# Interface substitutions in a 72-residue minibinder against an ECF-type sigma factor sensor

Target, the sensor of ECF-type sigma factor from Marinilabiliaceae (possibly one domain of it): MNKTFLLIILFLSIHIFSWGQQFSREEKIERLKAQKVAFITNKLNLSTEEAQAFWPVYNDFFKKREGLARQKKQITLDLQNNWMKYSSEKKTELADSLINFRLKEAKLEQAYHQKFKSILSIDKVIKLYNSEQQYKNYLLTQIRNQNSLKPSQREAKRK

Binder, the starting design: DKEELYSLIEAFLSEYFPDDPEFVESVIDLFRSSDLSPEEATDDVILIIAGVAGDGEDAEEVLEELREYLSR

In silico complex, binder last:
């Protein structure tokens, strides 16, 4: 097999995959976001007024929780990648930061729990916390249904 | 060779879902039963992270992290 031909195939595959995946992937992500909204709205039996007040608060909570989780992940990676290079003092600093981020996460959850209670009945707040795990199962079912399509169908949908 | 891919994806997903190893296992079982190509599995990993963790708003960042992880 000619190395130049193989490199051209790999290069074209990467460009086509990246372009097609970015376009198709972005549409799929938007659909997933809408499906999550519909799933939770239905699960909690939110009224129109409740949904209008709830979703901006939940989206803000989710964004902030995601930001803290990302910062914790960066610290964990920093320790993993530089373990042999870092002094005990540096390792202590990073470990302290990890614990501080866990505290920040708990405080964030406590604050938004109060906000959710101000918008929803306690029964619906409890259903919200259960619905996050239920959504994981729902998402896997959606992906399984999508994957029942043949690989050639998925490739055709990319273009 | 696909079992090596699934093992690397499992390790990658475990960093995103450290408190839910049963969910990660369910994802890998789904990939194995579907006999997914590397491209298809990567696409699904991004969708799962976007749907559950919310971190997939930058799909290119997740894809680059996965590629780096797979190159280890």
């Amino acid at each position: 097999m000619n190395k130049t031909f193989l490199l051209i195939i790999l290069f074209l595959s990467i460009h086509i995959f990246s372009w097609g995946q970015q376009f198709s992937r972005e549409e799929k992500i938007e659909r997933l976001k809408a499906q999550k909204v519909a799933f939770i709205t239905n699960k909690l039996n939110l009224s129109t007024e409740e949904a209008q007040a709830f979703w901006p608060v939940y989206n803000d909570f989710f964004k902030k929780r995601e930001g803290l989780a990302r910062q914790k992940k960066q610290i964990t990676l920093d320790l993993q990648n530089n373990w042999m290079k870092y002094s005990s003092e540096k390792k202590t600093e990073l470990a302290d930061s990890l614990i501080n981020f866990r505290l920040k996460e708990a405080k964030l959850e406590q604050a938004y729990h109060q906000k959710f209670k101000s918008i929803l009945s306690i029964d619906k707040v409890i259903k919200l916390y259960n619905s996050e795990q239920q959504y994981k199962n729902y998402l896997l079912t959606q992906i399984r249904n999508q994957n029942s399509l043949k690989p050639s169908q998925r490739e055709a949908k990319r273009k | 060779d696909k079992e090596e891919l699934y093992s690397l994806i499992e390790a990658f997903l475990s960093e995103y879902f450290p408190d839910d190893p049963e969910f990660v296992e369910s994802v890998i079982d789904l990939f194995r039963s579907s006999d997914l190509s590397p491209e298809e599995a990567t696409d699904d990993v991004i969708l799962i992270i976007a749907g559950v963790a919310g971190d997939g708003e930058d799909a290119e960042e997740v894809l680059e992290e996965l590629r780096e992880y797979l190159s280890r």

## The site and the starting design

The structures and effects described here were all computed with a structural model; they are likely, but no experiment has verified them.

The binder sat on a largely helical face of the target. One stretch ran from Q22 to K36, a second from N59 to K73, and a third from Q133 to Q153. The surface was rich in lysine and arginine, with a greasy strip formed by L32, L139, L140 and I143 and an isolated acid at E66.

Three binder helices and their loops covered this face. From helix 2, F23, V27 and L30 packed along L140 and I143. Helix 3 placed L47 against K28 and L32, and I48 against I143, while D43 formed a salt bridge with R25. In the loop before helix 4, D55 paired with R70, and E57 lay close to E66, a residue of the same charge. Helix 4 contributed E65, paired with K73.

## Helix 3 over the hydrophobic strip

The first mutant combined D43E and G51Q, both in helix 3. D43 held its salt bridge with the target's R25, and G51, lacking a side chain, offered only a backbone hydrogen bond to K36. So, the D43E and G51Q variant versus the reference: the two were predicted to bind about equally, and the starting design remained the reference. E43 kept the salt bridge. The Q51 side chain hydrogen-bonded to the backbone of I29 and packed on L32, K33, Y135 and L139, while the backbone bond to K36 persisted. The contacts did not explain why these additions brought no predicted gain.

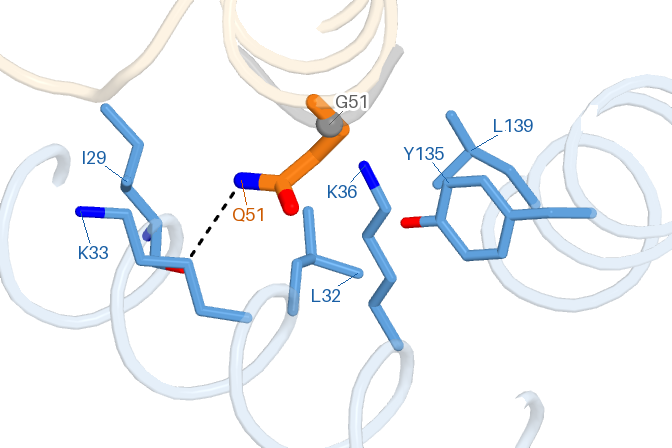
G51Q in close-up, with the old side chain in gray, the new one in orange and the target's I29, L32, K33, K36, Y135 and L139 in blue. Each close-up shows one of several predicted models, with close polar atoms joined by dashes; the text goes by what most predictions agree on, which may be fewer bonds.

The next mutant carried I48S. In the reference, I48 packed on I143 of the target from the middle of helix 3. As for I48S, the binder was predicted to end up binding far worse, and the substitution was not kept. The model no longer settled on a reliable placement, so no contacts could be read for S48. A small polar side chain probably could not replace the greasy contact of isoleucine.

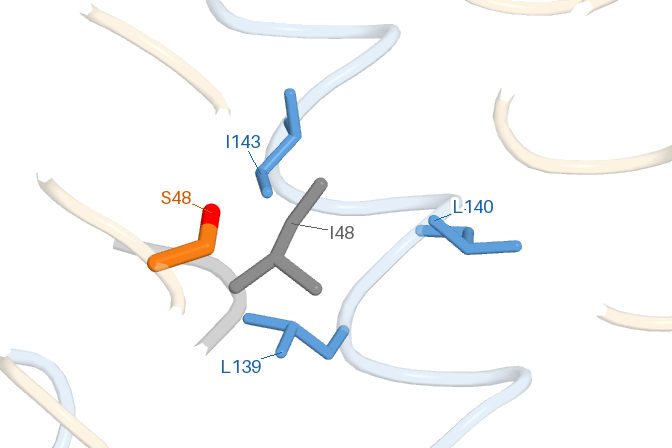
I48S laid onto the earlier design's pose, with the target's L139, L140 and I143.

I48L was then tried at the same position, again replacing the side chain that packed on I143. The I48L variant, set against the reference, was predicted to be a far weaker binder of the target, and isoleucine was retained. Yet L48 packed on both L139 and I143, and the binder's F17 gained a contact with K136. The contacts therefore did not account for the loss; the different shape of leucine, equal in size to isoleucine, may have fitted poorly.

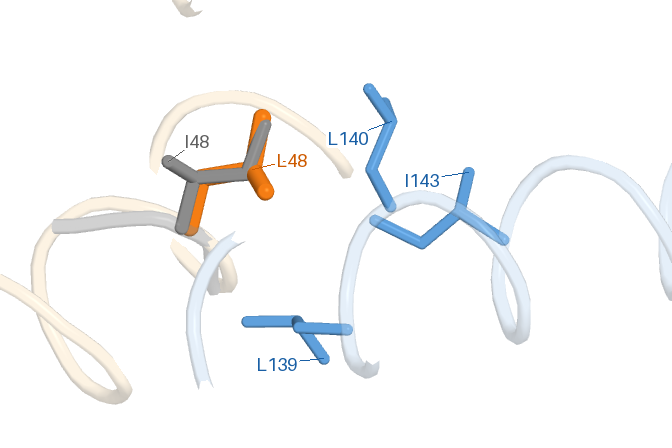
I48L beside the target's L139, L140 and I143.

## Helix 2 and the loop before helix 4

S26Q lay in helix 2, where S26 only grazed L140 of the target. So, the S26Q variant versus the reference: the two were predicted to bind about the same, and S26 stayed. The longer Q26 packed on L140, but a polar side chain probably gains little from a greasy neighbor.

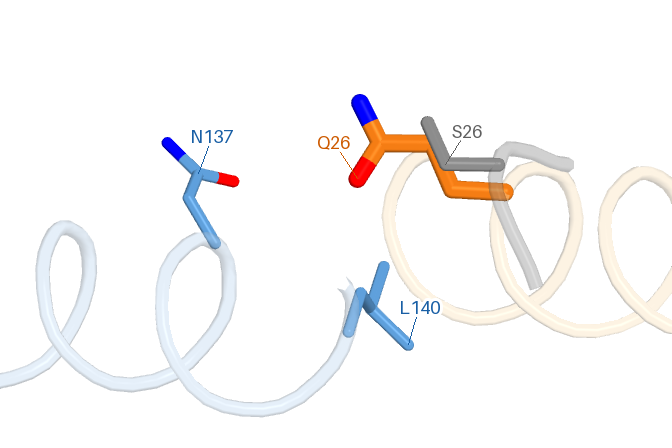
S26Q with the target's N137 and L140.

The following mutant joined S34E, in helix 2, to E57V, in the loop before helix 4. S34 made slight contact with N147, while E57 faced the like charge of E66. As for S34E with E57V, the binder was predicted to end up binding better, and the pair was carried forward as the new reference. E34 formed a salt bridge with R144 and a hydrogen bond to N147; V57 only skimmed E66. A new ionic pair and the removal of a like-charge contact both plausibly helped, but the two effects were not separated.

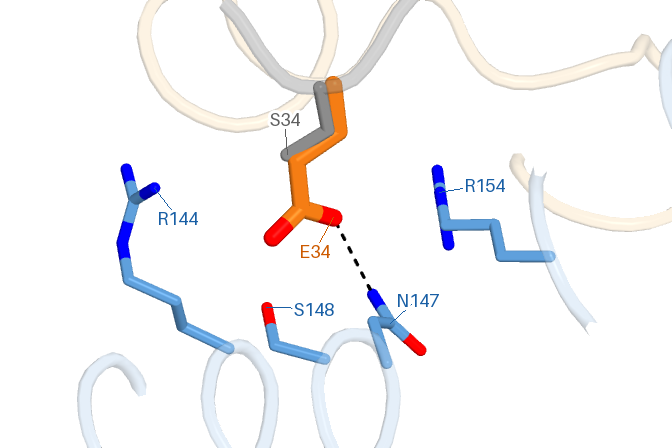
S34E near the target's R144, N147, S148 and R154.

In this reference, the loop residue D55 formed a salt bridge with K33 rather than R70. D55E lengthened that side chain while preserving its charge. The D55E variant, set against the reference, was predicted to be an equivalent binder of the target, and D55 was kept for the time being. E55 held the salt bridge with K33 and also packed on N59. The preserved charge probably mattered more than the added length.

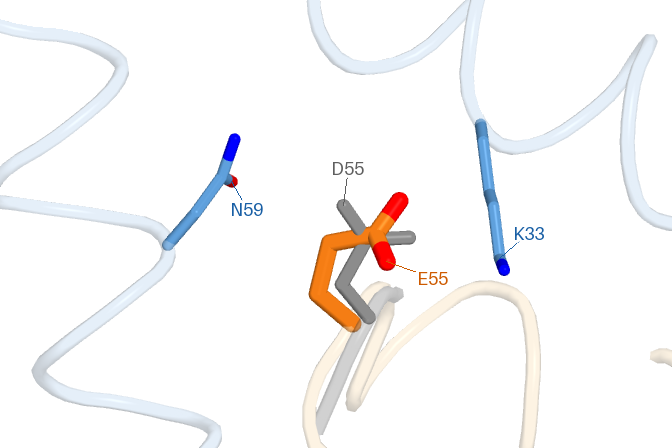
D55E with the target's K33 and N59.

## The helix 3 core and the flanking positions

L47N affected a central residue of helix 3: L47 packed on the target's K28, L32 and I143. So, the L47N variant versus the reference: the variant was predicted to bind far more weakly, and leucine remained. The binder adopted a different pose in which N47 packed on Q146. Exchanging a greasy side chain for a polar one probably cost the interface one of its anchors.

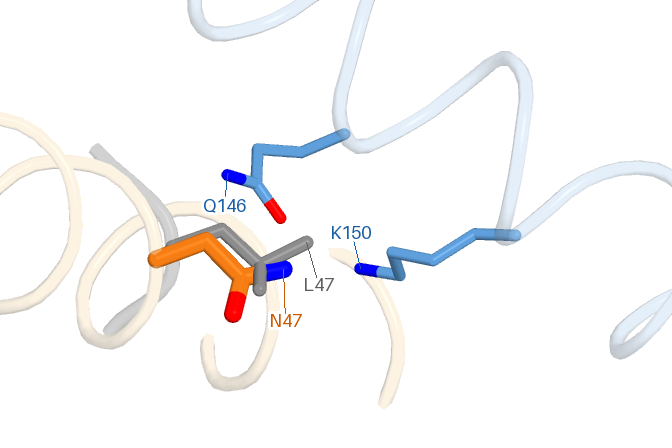
L47N, with the old binder laid onto the new pose, and the target's Q146 and K150.

The next mutant paired L36K, in the loop between helices 2 and 3, with L63A in helix 4. Both leucines were peripheral, L36 grazing N147 and L63 grazing R25. As for L36K with L63A, the binder was predicted to end up binding about as well as before, and neither substitution was adopted. K36 made only slight contact with I143 and N147, and A63 still just reached R25. Such marginal contacts probably left little to lose.

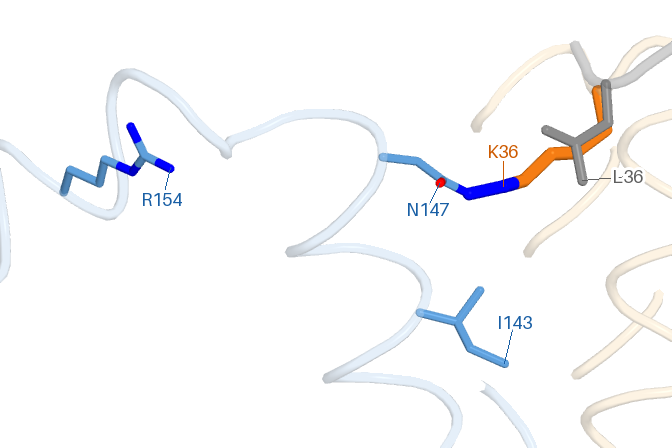
L36K near the target's I143, N147 and R154.

A53R and D55E were then introduced together. A53, near the end of helix 3, hardly reached F62 of the target, and D55 held its salt bridge with K33. The A53R and D55E variant, set against the reference, was predicted to be a stronger binder of the target, and both substitutions entered the new reference. R53 formed a salt bridge with E66. E55 kept its pairing with K33, packed on N59 and formed a backbone-to-backbone hydrogen bond with K63. Since D55E alone had been neutral, A53R, or its combination with D55E, probably contributed the gain.

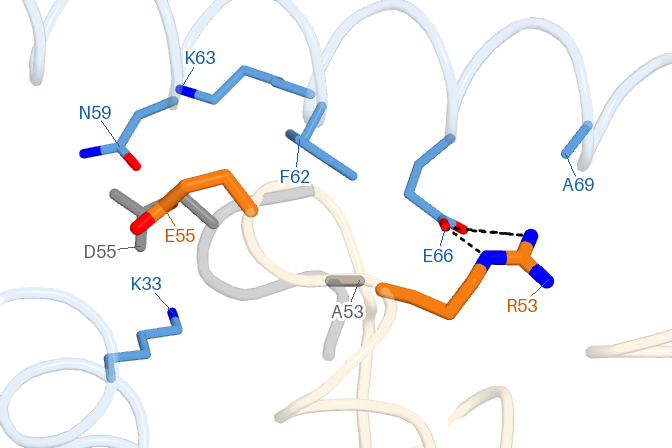
A53R and D55E among the target's K33, N59, F62, K63, E66 and A69.

R53 was revisited in a mutant carrying R53N, together with L63F in helix 4. R53 packed on and paired with E66; L63 still only grazed R25. So, the R53N and L63F variant versus the reference: they were predicted to bind about the same, and the reference stood. N53 came only lightly near F62, R65 and E66, and F63 gained no firm contact. The ionic pair with E66 was therefore probably not essential, although an offsetting effect of L63F could not be excluded.

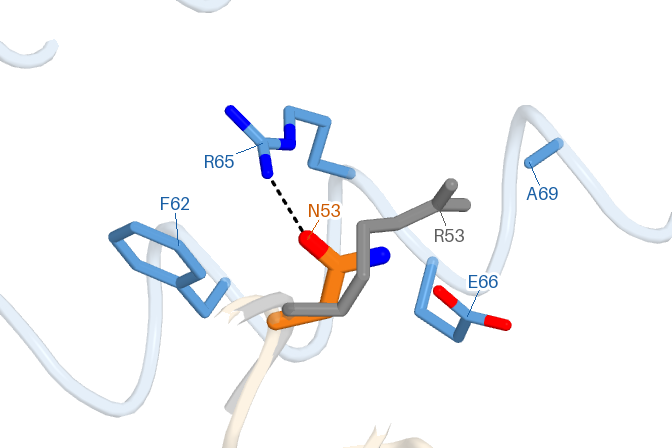
R53N near the target's F62, R65, E66 and A69.

Another mutant combined V27A, in helix 2, with R53L. V27 packed on L140, and R53 again paired with E66. As for V27A with R53L, the binder was predicted to end up binding about as well as before, and both original residues stayed. A27 barely reached L140, while L53 still packed on E66 but lost the salt bridge. Neither contact seemed indispensable, though one change may have masked the other.

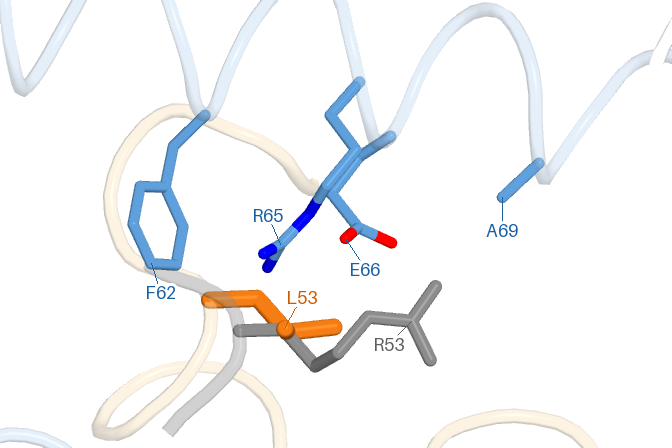
R53L near the target's F62, R65, E66 and A69.

## Between helices 2 and 3

L47I was a subtler change in the core, where L47 packed on K28 and L32 in the current reference. The L47I variant, set against the reference, was predicted to be a weaker binder of the target, and L47 was retained. I47 packed on the same two residues, so the contacts did not explain the loss; the altered shape of the side chain may have been less suitable.

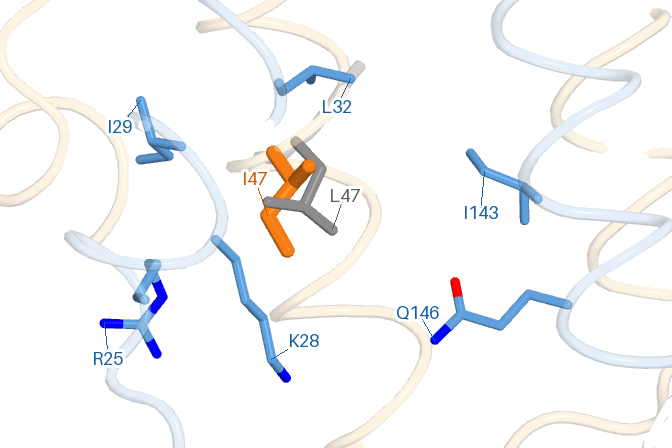
L47I among the target's R25, K28, I29, L32, I143 and Q146.

The next mutant joined V27L in helix 2 to E40K at the start of helix 3. V27 packed on L140, and E40 lay at the edge of K150 and Q153. So, the V27L and E40K variant versus the reference: the variant was predicted to bind more weakly, and neither substitution was kept. L27 still packed on L140, whereas the K40 side chain hydrogen-bonded to the backbone of the target's F17. Replacing an acid with a base near K150 was a plausible cause, but V27L was not tested separately.

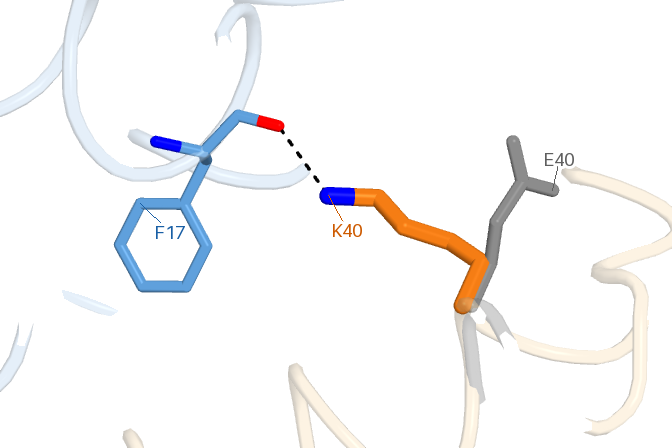
E40K, with the old binder laid onto the new pose, and the target's F17.

## Charges around the binder's rim

A50E, in helix 3, was combined with V57E, in the loop before helix 4. A50 packed on I29, and V57 packed on E66. As for A50E with V57E, the binder was predicted to end up binding worse, and the reference was unchanged. E50 still packed on I29; E57 paired with R70 but again lay close to the like charge of E66. That repulsion may have contributed, although the share of each substitution was unknown.

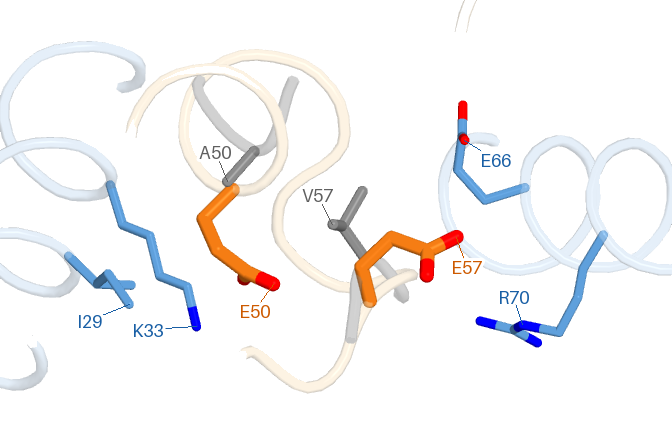
A50E and V57E with the target's I29, K33, E66 and R70.

I46V trimmed a helix 3 side chain that packed on R25. The I46V variant, set against the reference, was predicted to be an equivalent binder of the target, and I46 stayed. V46 only brushed R25. Both residues are greasy and similar in size, which probably made the exchange easy to tolerate.

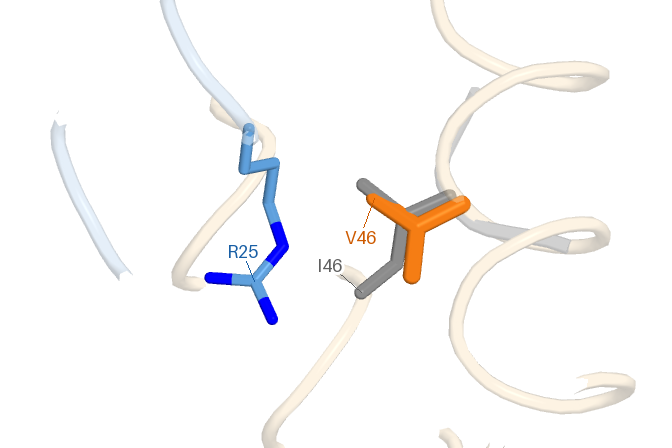
I46V beside the target's R25.

Two acids were replaced together by E55K, in the loop, and E60N, in helix 4. E55 formed a salt bridge with K33, and E60 formed one with R25. So, the E55K and E60N variant versus the reference: the variant was predicted to bind far more weakly, and both acids were retained. K55 still packed on N59 but lost its ionic pair, and N60 made no lasting contact with the target. Losing two opposite-charge pairs, with a lysine now near K33, was the likely cause, though the individual contributions were not resolved.

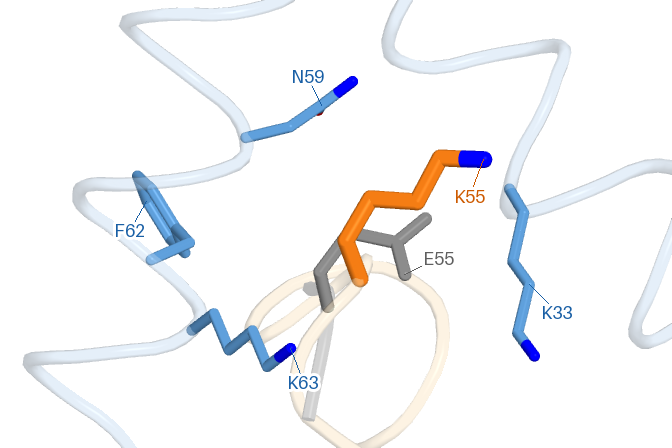
E55K among the target's K33, N59, F62 and K63.

D43E was next tested alone, at the helix 3 position where D43 formed a salt bridge with R25. As for D43E, the binder was predicted to end up binding about as well as before, and D43 was kept. E43 preserved the salt bridge, so either acid probably satisfied R25.

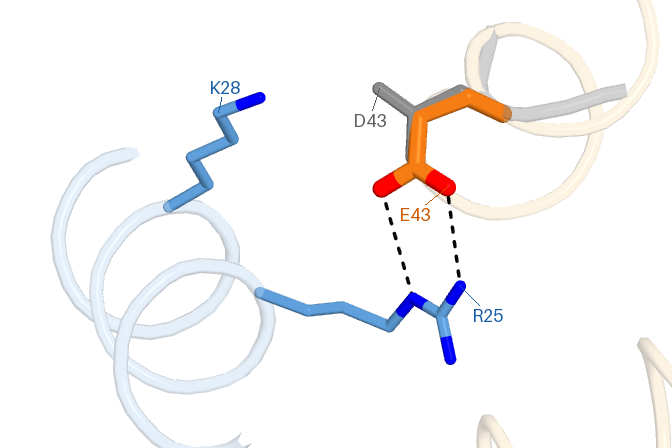
D43E with the target's R25 and K28.

The following mutant combined E34R, in helix 2, with E55D, in the loop. In this reference, E34 packed on N147, and E55 paired with K33. The E34R and E55D variant, set against the reference, was predicted to be a weaker binder of the target, and the reference stood. D55 preserved all the contacts of E55. The R34 side chain hydrogen-bonded to Q153 and to the backbone of R144, but it also brought like charge close to R144. That repulsion was the likelier cause, though the pair was not separated.

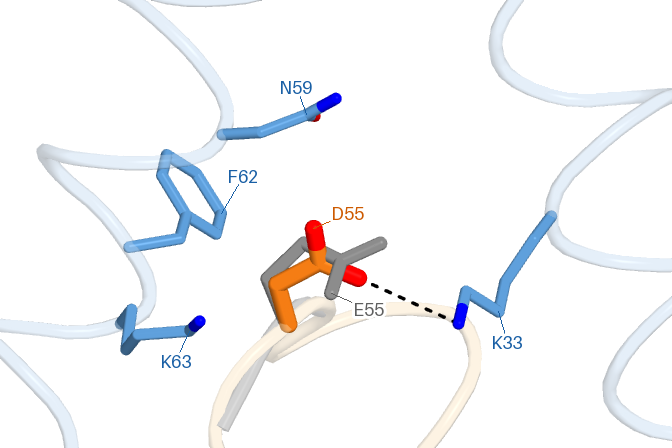
E55D among the target's K33, N59, F62 and K63.

G51Q was tested alone in helix 3, where G51 contributed its backbone hydrogen bond to K36. So, the G51Q variant versus the reference: the variant was predicted to bind more tightly, and Q51 was carried forward. Its side chain hydrogen-bonded to the backbone of I29 and K33 and packed on L32, Y135 and L139, with the backbone bond to K36 intact. Filling a position that had no side chain probably helped. The earlier neutral result, obtained in the starting design alongside D43E, suggested that the benefit depended on the surrounding sequence.

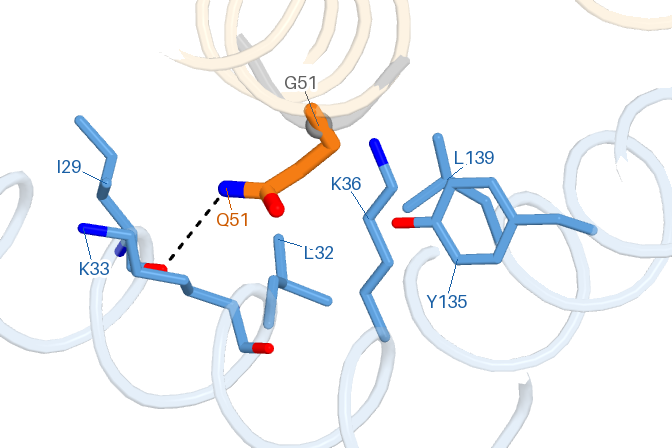
G51Q with the target's I29, L32, K33, K36, Y135 and L139.

## The final design

The best design overall carried S34E, G51Q, A53R, D55E and E57V, and was predicted to bind far better than the starting design: DKEELYSLIEAFLSEYFPDDPEFVESVIDLFRSEDLSPEEATDDVILIIAQVRGEGVDAEEVLEELREYLSR

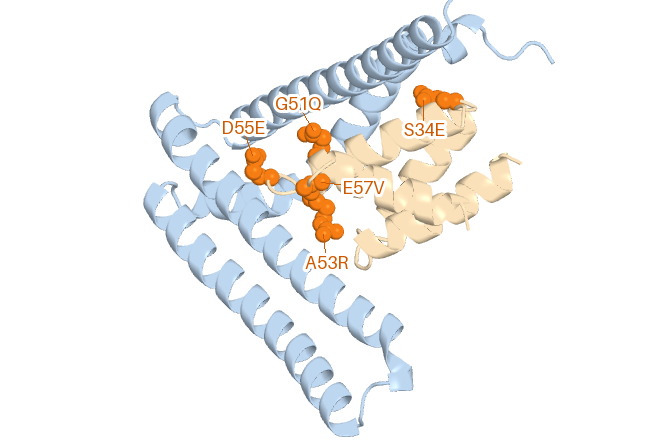
The whole final complex, with the target in pale blue, the binder in pale orange and the side chains that differ from the start as orange spheres.

## What this target wants from a binder

The predictions favored a greasy center surrounded by acids. Helix 3 carried the most sensitive positions. L47 packed against K28, I29, L32 and I143, and I48 against L139 and L140. Polar replacements at either position were predicted to be very costly, and even exchanges between leucine and isoleucine were unfavorable. At position 51, glutamine was favored in the later background, where it combined side-chain hydrogen bonds with packing.

Around that center, the basic surface favored negative charge. Either acid served at position 43 opposite R25, and either appeared acceptable at 55 opposite K33. Glutamate was favored at 34 near R144, and the results were consistent with keeping acids at 40 near K150 and at 60 opposite R25. The evidence at 34, 40 and 60 came only from paired substitutions. Lysine or arginine facing these basic residues is best avoided.

E66 was the exception: near it, valine at 57 appeared preferable to glutamate, though again only in paired tests. Arginine at 53 could pair with E66, but asparagine and leucine gave similar predictions alongside other changes, so that salt bridge seemed optional. Positions 26, 36, 46 and 63 tolerated the substitutions tried and appeared to offer more freedom than the helix 3 core.